The target is a LuxR family transcriptional regulator from Clostridium.

Target sequence: MDGTSKKQIIKEYKQREIEMGIIRIYNTITGYCFVDISNNLYKPFEGIKFQLELGRFKSKQLQKDWNIYGQEPFKFDVVEKLKIDEDATNKQDKDDLEELLQLWISSQGENLKLYD

Starting nanobody (VHH), numbered sequentially along the chain: QVQLQESGGGLVQPGGSLRLSCAASGFTFRDYAMSWVRQAPGEGREWVSYIGRSLRGALYADSVKGRFTIARDNVKNTLYLLMDSLKSDDTAVYYCARIRIIIPKGVPAAKVEVWGQGTQVTVSS

Here is the predicted structure of the unmutated complex.
């Protein structure tokens, strides 16, 4: 039995890169967007959509528009990714994501319309 | 006193490459977000790139994305801009800038606190 094959498969699975970045939900009707950090860009909108369907999403303005327009006019994307640092702690990752979010918002100019 | 001094500009052919450097002194470099800003003849100043205090967060204007790389060396207190695939539209004076994020009316915005002297980049055949 090849222990290297099983152990290597498990090791490679555990060592997958976890991408992180800034997510955006853009309302194509109003031009408003919601932006936030995400520490895991694998299917990053599933939990958000679930909260929006339940009426429990943290942005009350976005929740209101979701209830009015449904999902169809909303676009979902990742606007920036954080450079991977395998030595960073979870706190360092969060701090760096928060800085990236602030820089991104600053770069968008005065035409940016943000949900609360 | 606080100073930013750019170098590395010059005349280059289209498709060429340049590396700009910005030596920082008089402040704790690693504590500040930094930027490159350029000004073409007869134009206003246009941001090119931002880099945060961390080495991991960098942003680029759409016009340079994929061609330019911003980097910082917190040991040498130096900011870099690596410019590849240069086009005539990239001709400008390039300024190094120390920025601070301010939150006027709850929305983050970048404010330049200190400007460098500028270095001329000319892309011409």
């Amino acid at each position: 039995m090849d222990g290297t094959s099983k152990k290597q498969i498990i090791k490679e699975y555990k060592q997958r890169e976890i991408e992180m970045g800034i997510i955006r939900i853009y309302n194509t009707i109003t031009g408003y967007c919601f932006v936030d950090i995400s520490n895991n860009l694998y299917k990053p909108f599933e939990g958000i959509k679930f909260q929006l369907e339940l009426g429990r999403f943290k942005s009350k303005q976005l929740q209101k528009d979701w209830n009015i327009y449904g999902q169809e006019p909303f676009k979902f994307d990742v606007v920036e990714k954080l450079k991977i640092d395998e030595d960073a702690t979870n706190k360092q990752d969060k701090d760096d994501l928060e800085e990236l979010l602030q820089l991104w918002i600053s770069s968008q100019g005065e035409n940016l319309k943000l949900y609360d | 006193q606080v100073q930013l001094q750019e170098s590395g500009g010059g005349l280059v052919q289209p498709g060429g490459s340049l590396r700009l450097s910005c030596a920082a002194s008089g402040f704790t470099f690693r504590d500040y977000a930094m930027s490159w800003v350029r000004q073409a003849p007869g134009e206003g100043r246009e941001w090119v790139s931002y880099i945060g205090r961390s080495l991991r967060g960098a942003l680029y204007a759409d016009s340079v994305k994929g061609r330019f790389t911003i980097a910082r060396d917190n040991v040498k207190n130096t900011l870099y801009l690596l410019m590849d695939s240069l086009k005539s539209d990239d001709t400008a004076v390039y300024y190094c800038a120390r920025i601070r994020i301010i939150i006027p009316k709850g929305v983050p915005a970048a404010k330049v606190e200190v400007w460098g002297q500028g270095t001329q980049v000319t892309v011409s055949s």

All structures and binding effects described here are computed predictions, not measurements.

## Trial 1: V107R

The binder's V107, in CDR3, only grazes the target's I105. If V107R is made, binding probably improves, and this variant becomes the parent, the design on which further edits are made. The arginine lies against target L112 and hydrogen-bonds to the backbone of G109 and L112. Its length and hydrogen-bond donors likely let it engage a loop that valine cannot reach.

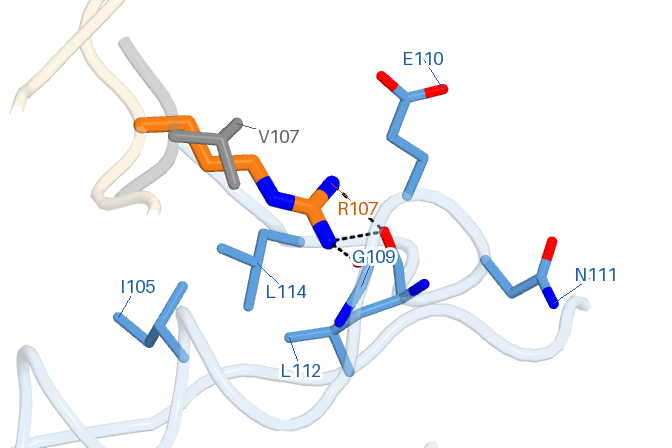
V107R beside target I105, G109 and L112, with the old side chain in gray, the new one in orange and target residues in blue. Only one of the repeated predictions is pictured each time, with dashes for its possible hydrogen bonds; the text goes by what most predictions agree on, which may be fewer bonds.

## Trial 2: A33I and L55P

A33 in CDR1 makes marginal contact with target E99 and L103, as L55 in CDR2 does with target K83. Set against the parent, the double edit is predicted to bind better, and both changes are carried forward.

I33 rests against E99 and L103, while P55 has no lasting target contact. Binder R56 gains contact with target D96 but loses its backbone-to-backbone hydrogen bond with K83, and binder A110 loses its backbone bond to target S106. Isoleucine may fill space beside the helix, and proline may stiffen CDR2, but neither can be credited alone.

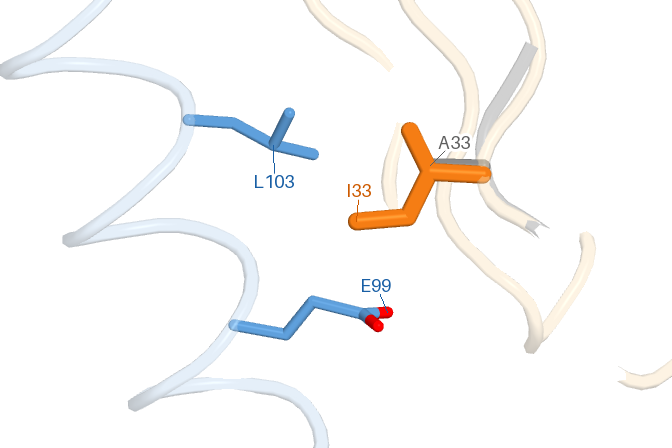
A33I with target E99 and L103.

## Trial 3: A58W and I101T

A58 in CDR2 brushes target E80 and L100, and I101 in CDR3 sits against target Q102 and L103. With both edits present, the binder's hold is expected to stay about the same, so the parent stands. W58 meets target K83, and T101 keeps only Q102. The backbone bonds from binder R56 to K83 and binder A110 to target S106 return. Gains and losses may cancel, or neither edit may matter much.

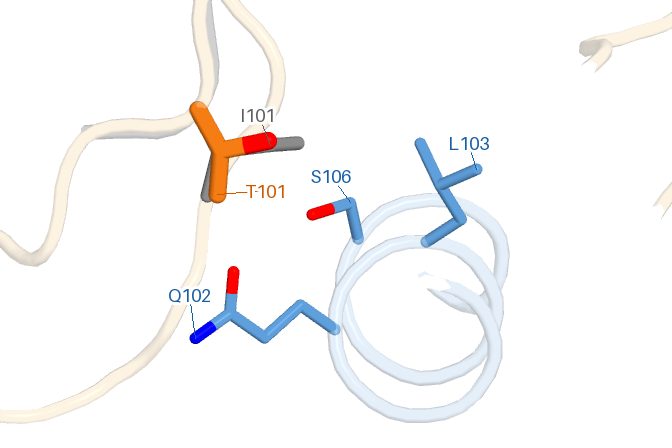
I101T with target Q102, L103 and S106.

## Trial 4: L59Y

L59 in CDR2 nestles among target E80, L100, L103 and W104. Our calculations indicate that L59Y strongly disfavors complex formation, and leucine stays.

Tyrosine keeps E80 and W104 and hydrogen-bonds to target S107, but leaves both leucines. In the binder's framework, W47 loses S107, while K65 gains a bond to the backbone of target V79. The large, polar-tipped ring seems a poor fit for this mostly hydrophobic patch, and the new hydrogen bonds apparently cannot compensate.

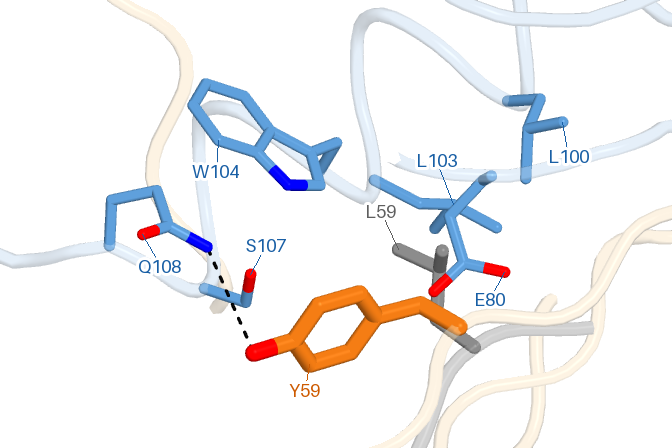
L59Y among target E80, L100, L103, W104 and S107.

## Trial 5: A58R and R107V

This trial replaces A58, with its faint contacts to target E80 and L100, and reverts R107, which bonds to the target's loop at G109 and L112. If both edits are made, binding is probably little changed, and the parent is kept. R58 only skims target E80, K83 and L100, and V107 again just grazes target I105. Trial 1 would suggest a cost for losing the loop bonds, and the contacts do not explain why none appears.

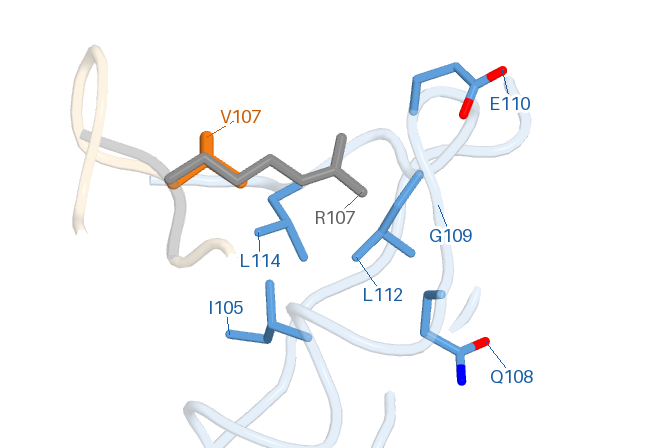
R107V with target I105, G109 and L112.

## Trial 6: P104R

P104 in CDR3 has no persistent contact with the target. Compared with the parent, P104R is predicted to be about equivalent and is not adopted. The arginine makes only glancing contact with target E110. Opposite charges probably gain little from being near each other without forming a salt bridge.

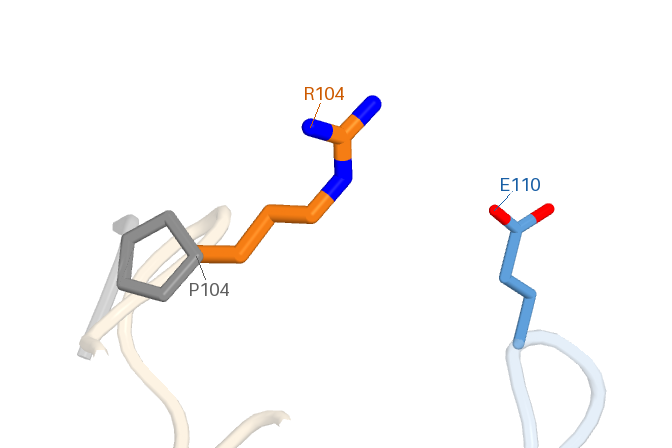
P104R with target E110.

## Trial 7: L59F

Phenylalanine replaces the binder leucine that contacts target E80, L100, L103 and W104. With L59F present, the binder's hold is expected to loosen, so the edit is dropped. F59 keeps all those partners and adds target S107, so the contacts alone do not explain the loss. A flat, rigid ring may fit less comfortably than branched leucine, which suggests that tyrosine's hydroxyl is not the whole problem in trial 4.

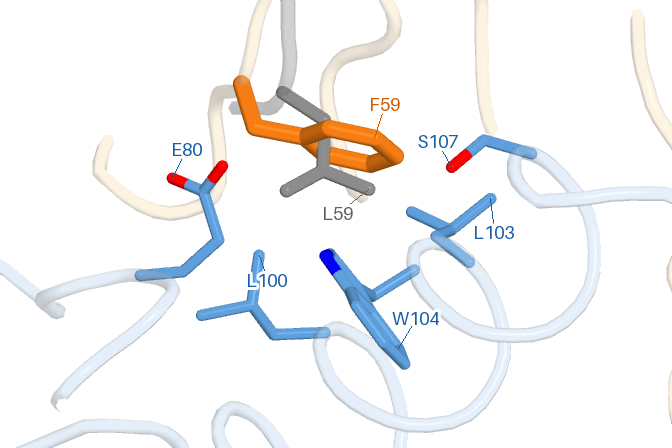
L59F among target E80, L100, L103, W104 and S107.

## Trial 8: R53D

R53 in CDR2 holds target E99 through a salt bridge and a hydrogen bond from its own backbone. Our calculations indicate that R53D strongly disfavors the complex, and arginine stays. The variant cannot be placed reliably on the target, so its contacts are unknown. The likely cause is charge reversal, which removes the salt bridge and would put one carboxylate beside another.

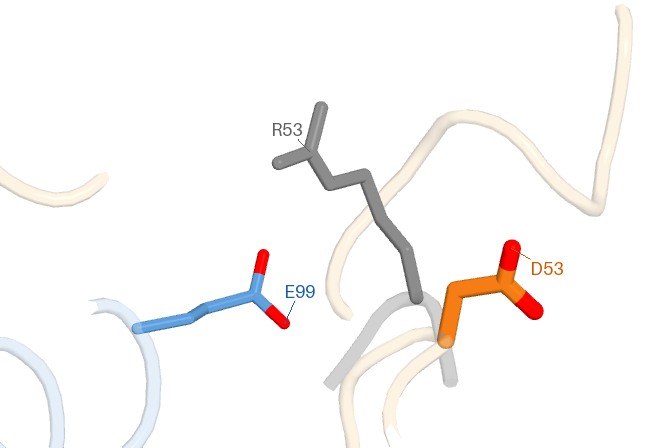
R53D near target E99, with the variant laid onto the parent's pose.

## Trial 9: Y50F and R56L

In CDR2, Y50 leans on target L103. R56 stretches along target L82, K83 and D85, hydrogen-bonds to the K83 backbone and forms salt bridges with D93 and D96. If these edits are made together, binding is probably compromised, and neither is kept.

F50 still meets L103. L56 retains L82, K83 and D85 and bonds to K83 backbone to backbone, but lacks the side-chain hydrogen bond and the salt bridges. That loss is the likelier cause, although Y50F is not tested separately.

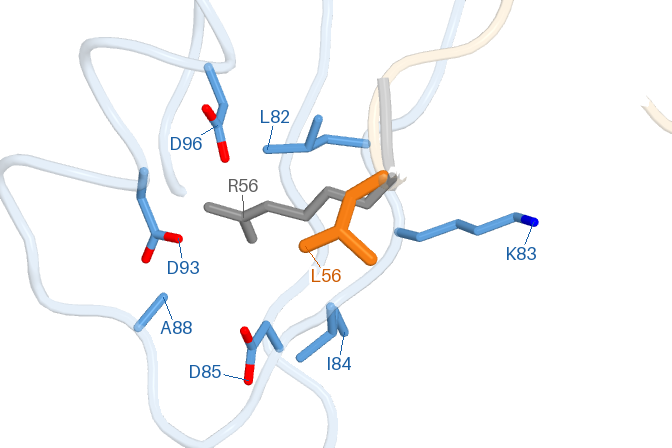
R56L with target L82, K83, D85, D93 and D96.

## Trial 10: L59K

Lysine now replaces the binder leucine set among target E80, L100, L103 and W104. Against the parent, L59K is predicted to bind far worse and is discarded. K59 forms a salt bridge with E80 and touches W104 and target S107, but leaves L100 and L103. Meanwhile, binder K65 loses its own bridge to E80. The design appears to give up hydrophobic contact merely to exchange one ion pair for another.

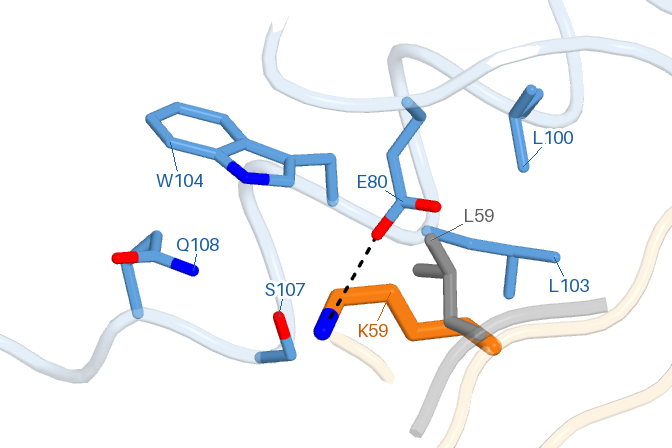
L59K among target E80, L100, L103, W104 and S107.

## Trial 11: S54K

S54 in CDR2 hydrogen-bonds to target D96. With S54K present, the binder's grip is expected to hold about steady, and the parent remains. Lysine lies against D96 without a hydrogen bond or salt bridge, and binder L59 loses contact with target L100. The serine's bond seems replaceable, and a positive charge near an acidic residue again brings no evident gain.

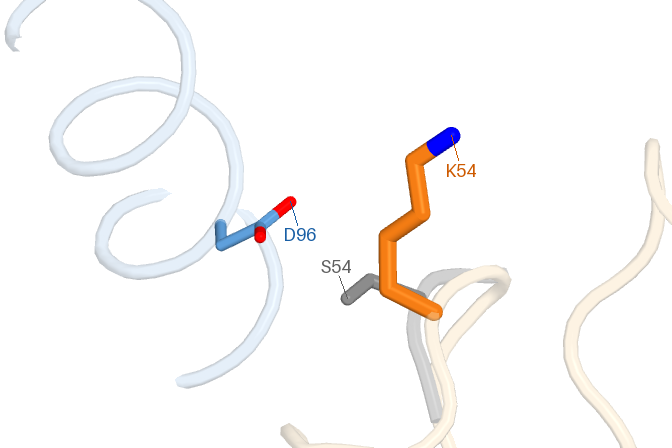
S54K with target D96.

## Trial 12: A58Y

Binder A58, at the fringe of target E80 and L100, is now edited alone. Our calculations indicate that A58Y is roughly neutral toward complex formation, so alanine stays. Tyrosine only brushes E80, L100 and target K83, while binder A110 regains its backbone bond to target S106. Extra bulk here seems to find little target surface to cover.

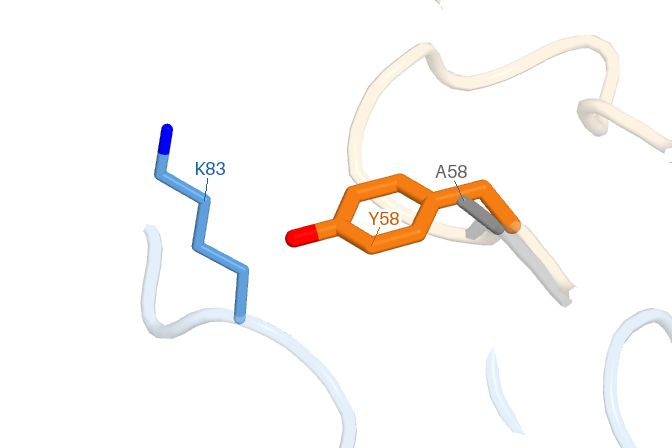
A58Y with target K83.

## Trial 13: A58R and L59Y

These edits change neighbors in CDR2: A58, loosely touching target E80 and L100, and L59, seated against those residues and target L103 and W104. If both are made, binding is probably severely compromised, and the parent stands.

R58 sits near the like charge of target K83. Y59 retains only W104 of leucine's partners and hydrogen-bonds to target S107, which binder W47 no longer touches. Binder A110 regains its bond to target S106. Repulsion may contribute, but L59Y alone already gives a large predicted loss.

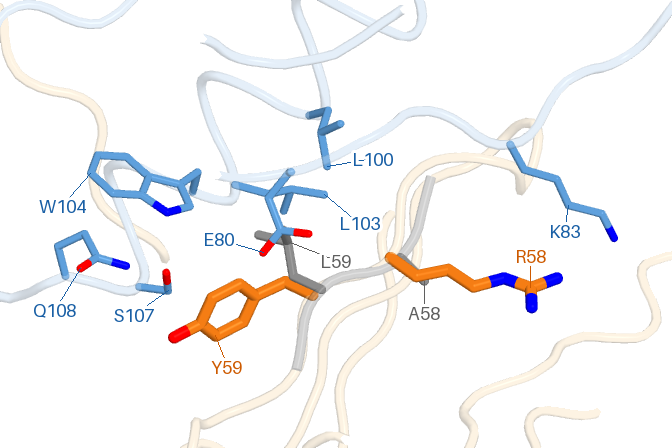
L59Y and A58R with target E80, K83, L100, L103, W104 and S107.

## Trial 14: G57V

G57 in CDR2 has no side chain and hardly reaches target L82 and L100. Compared with the parent, G57V is predicted to bind better, and it becomes the new parent. Valine settles against the target's helix at D96, E99 and L100. Binder A110 recovers its backbone bond to target S106, while binder L59 gives up L100. The small hydrophobic side chain probably fills a gap left by glycine.

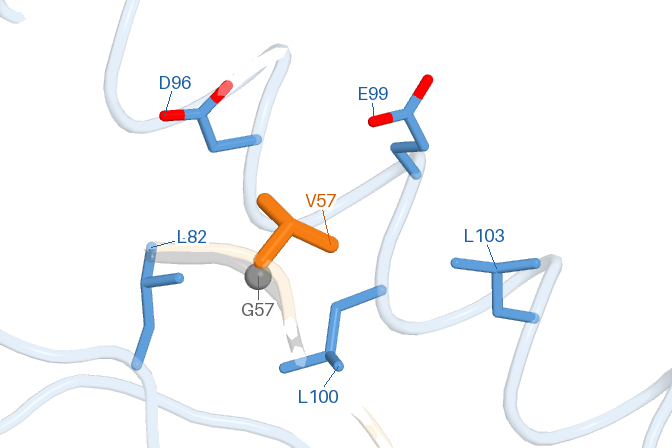
G57V with target L82, D96, E99 and L100.

## Trial 15: L59P

In the new parent, L59 contacts target E80, L103 and W104. With L59P present, the binder's hold is expected to loosen, so leucine is retained. Proline touches E80, L103 and target L100 but not W104, and binder Y50 gains contact with target S107. Proline may be too short to reach the tryptophan, and it may also strain the binder's backbone.

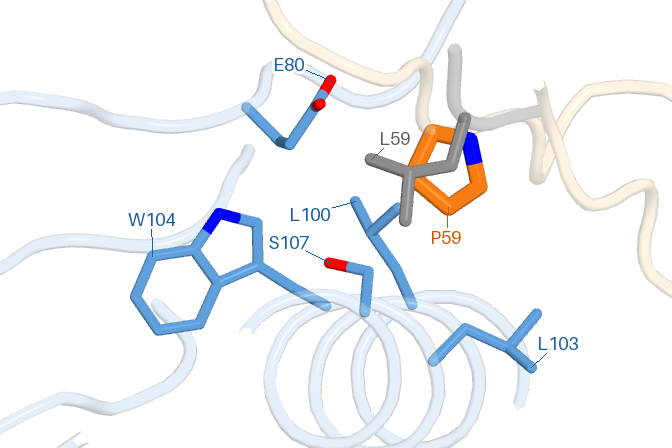
L59P among target E80, L100, L103, W104 and S107.

## The resulting design

The best design overall comes from trial 14 and carries A33I, L55P, G57V and V107R. It is predicted to bind far better than the start, and its interface is modelled with confidence.

Final sequence: QVQLQESGGGLVQPGGSLRLSCAASGFTFRDYIMSWVRQAPGEGREWVSYIGRSPRVALYADSVKGRFTIARDNVKNTLYLLMDSLKSDDTAVYYCARIRIIIPKGRPAAKVEVWGQGTQVTVSS

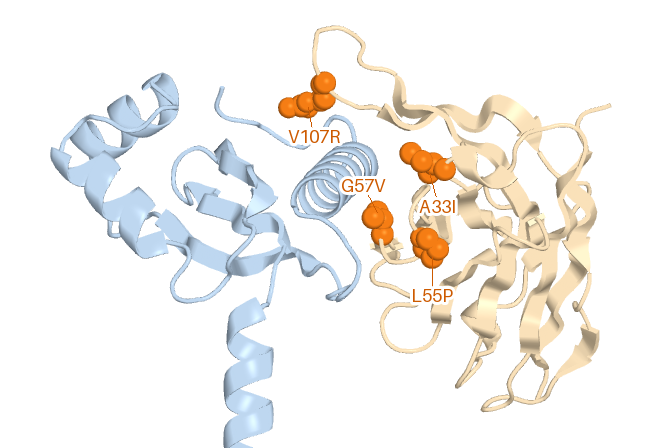
The whole final complex, with the target in pale blue, the binder in pale orange and side chains that differ from the start as orange spheres.

## What this target wants

The predictions favor a CDR2 that meets the target's acidic residues with arginine: R53 for E99, and probably R56 for D93 and D96. Framework K65 adds a salt bridge to target E80.

They also favor branched, aliphatic side chains against the target's helix. Leucine at binder position 59, contacting L103 and W104, outranks every replacement tried, and the largest predicted losses there accompany lost contact with L103. Binder V57 covers target D96, E99 and L100. Binder I33 meets E99 and L103, though its benefit is seen only together with P55.

In CDR3, the backbone of P108, A109 and A110 bonds to target S106. Arginine at binder position 107 reaches the target's loop at L112 and is favored as a single edit, though reverting it alongside A58R shows no clear cost.

Binder positions 54, 58, 101 and 104 appear to tolerate the edits tried without predicted gain. The predictions argue against an acid at 53, against aromatic residues, lysine or proline at 59, and probably against giving up the salt bridges at 56.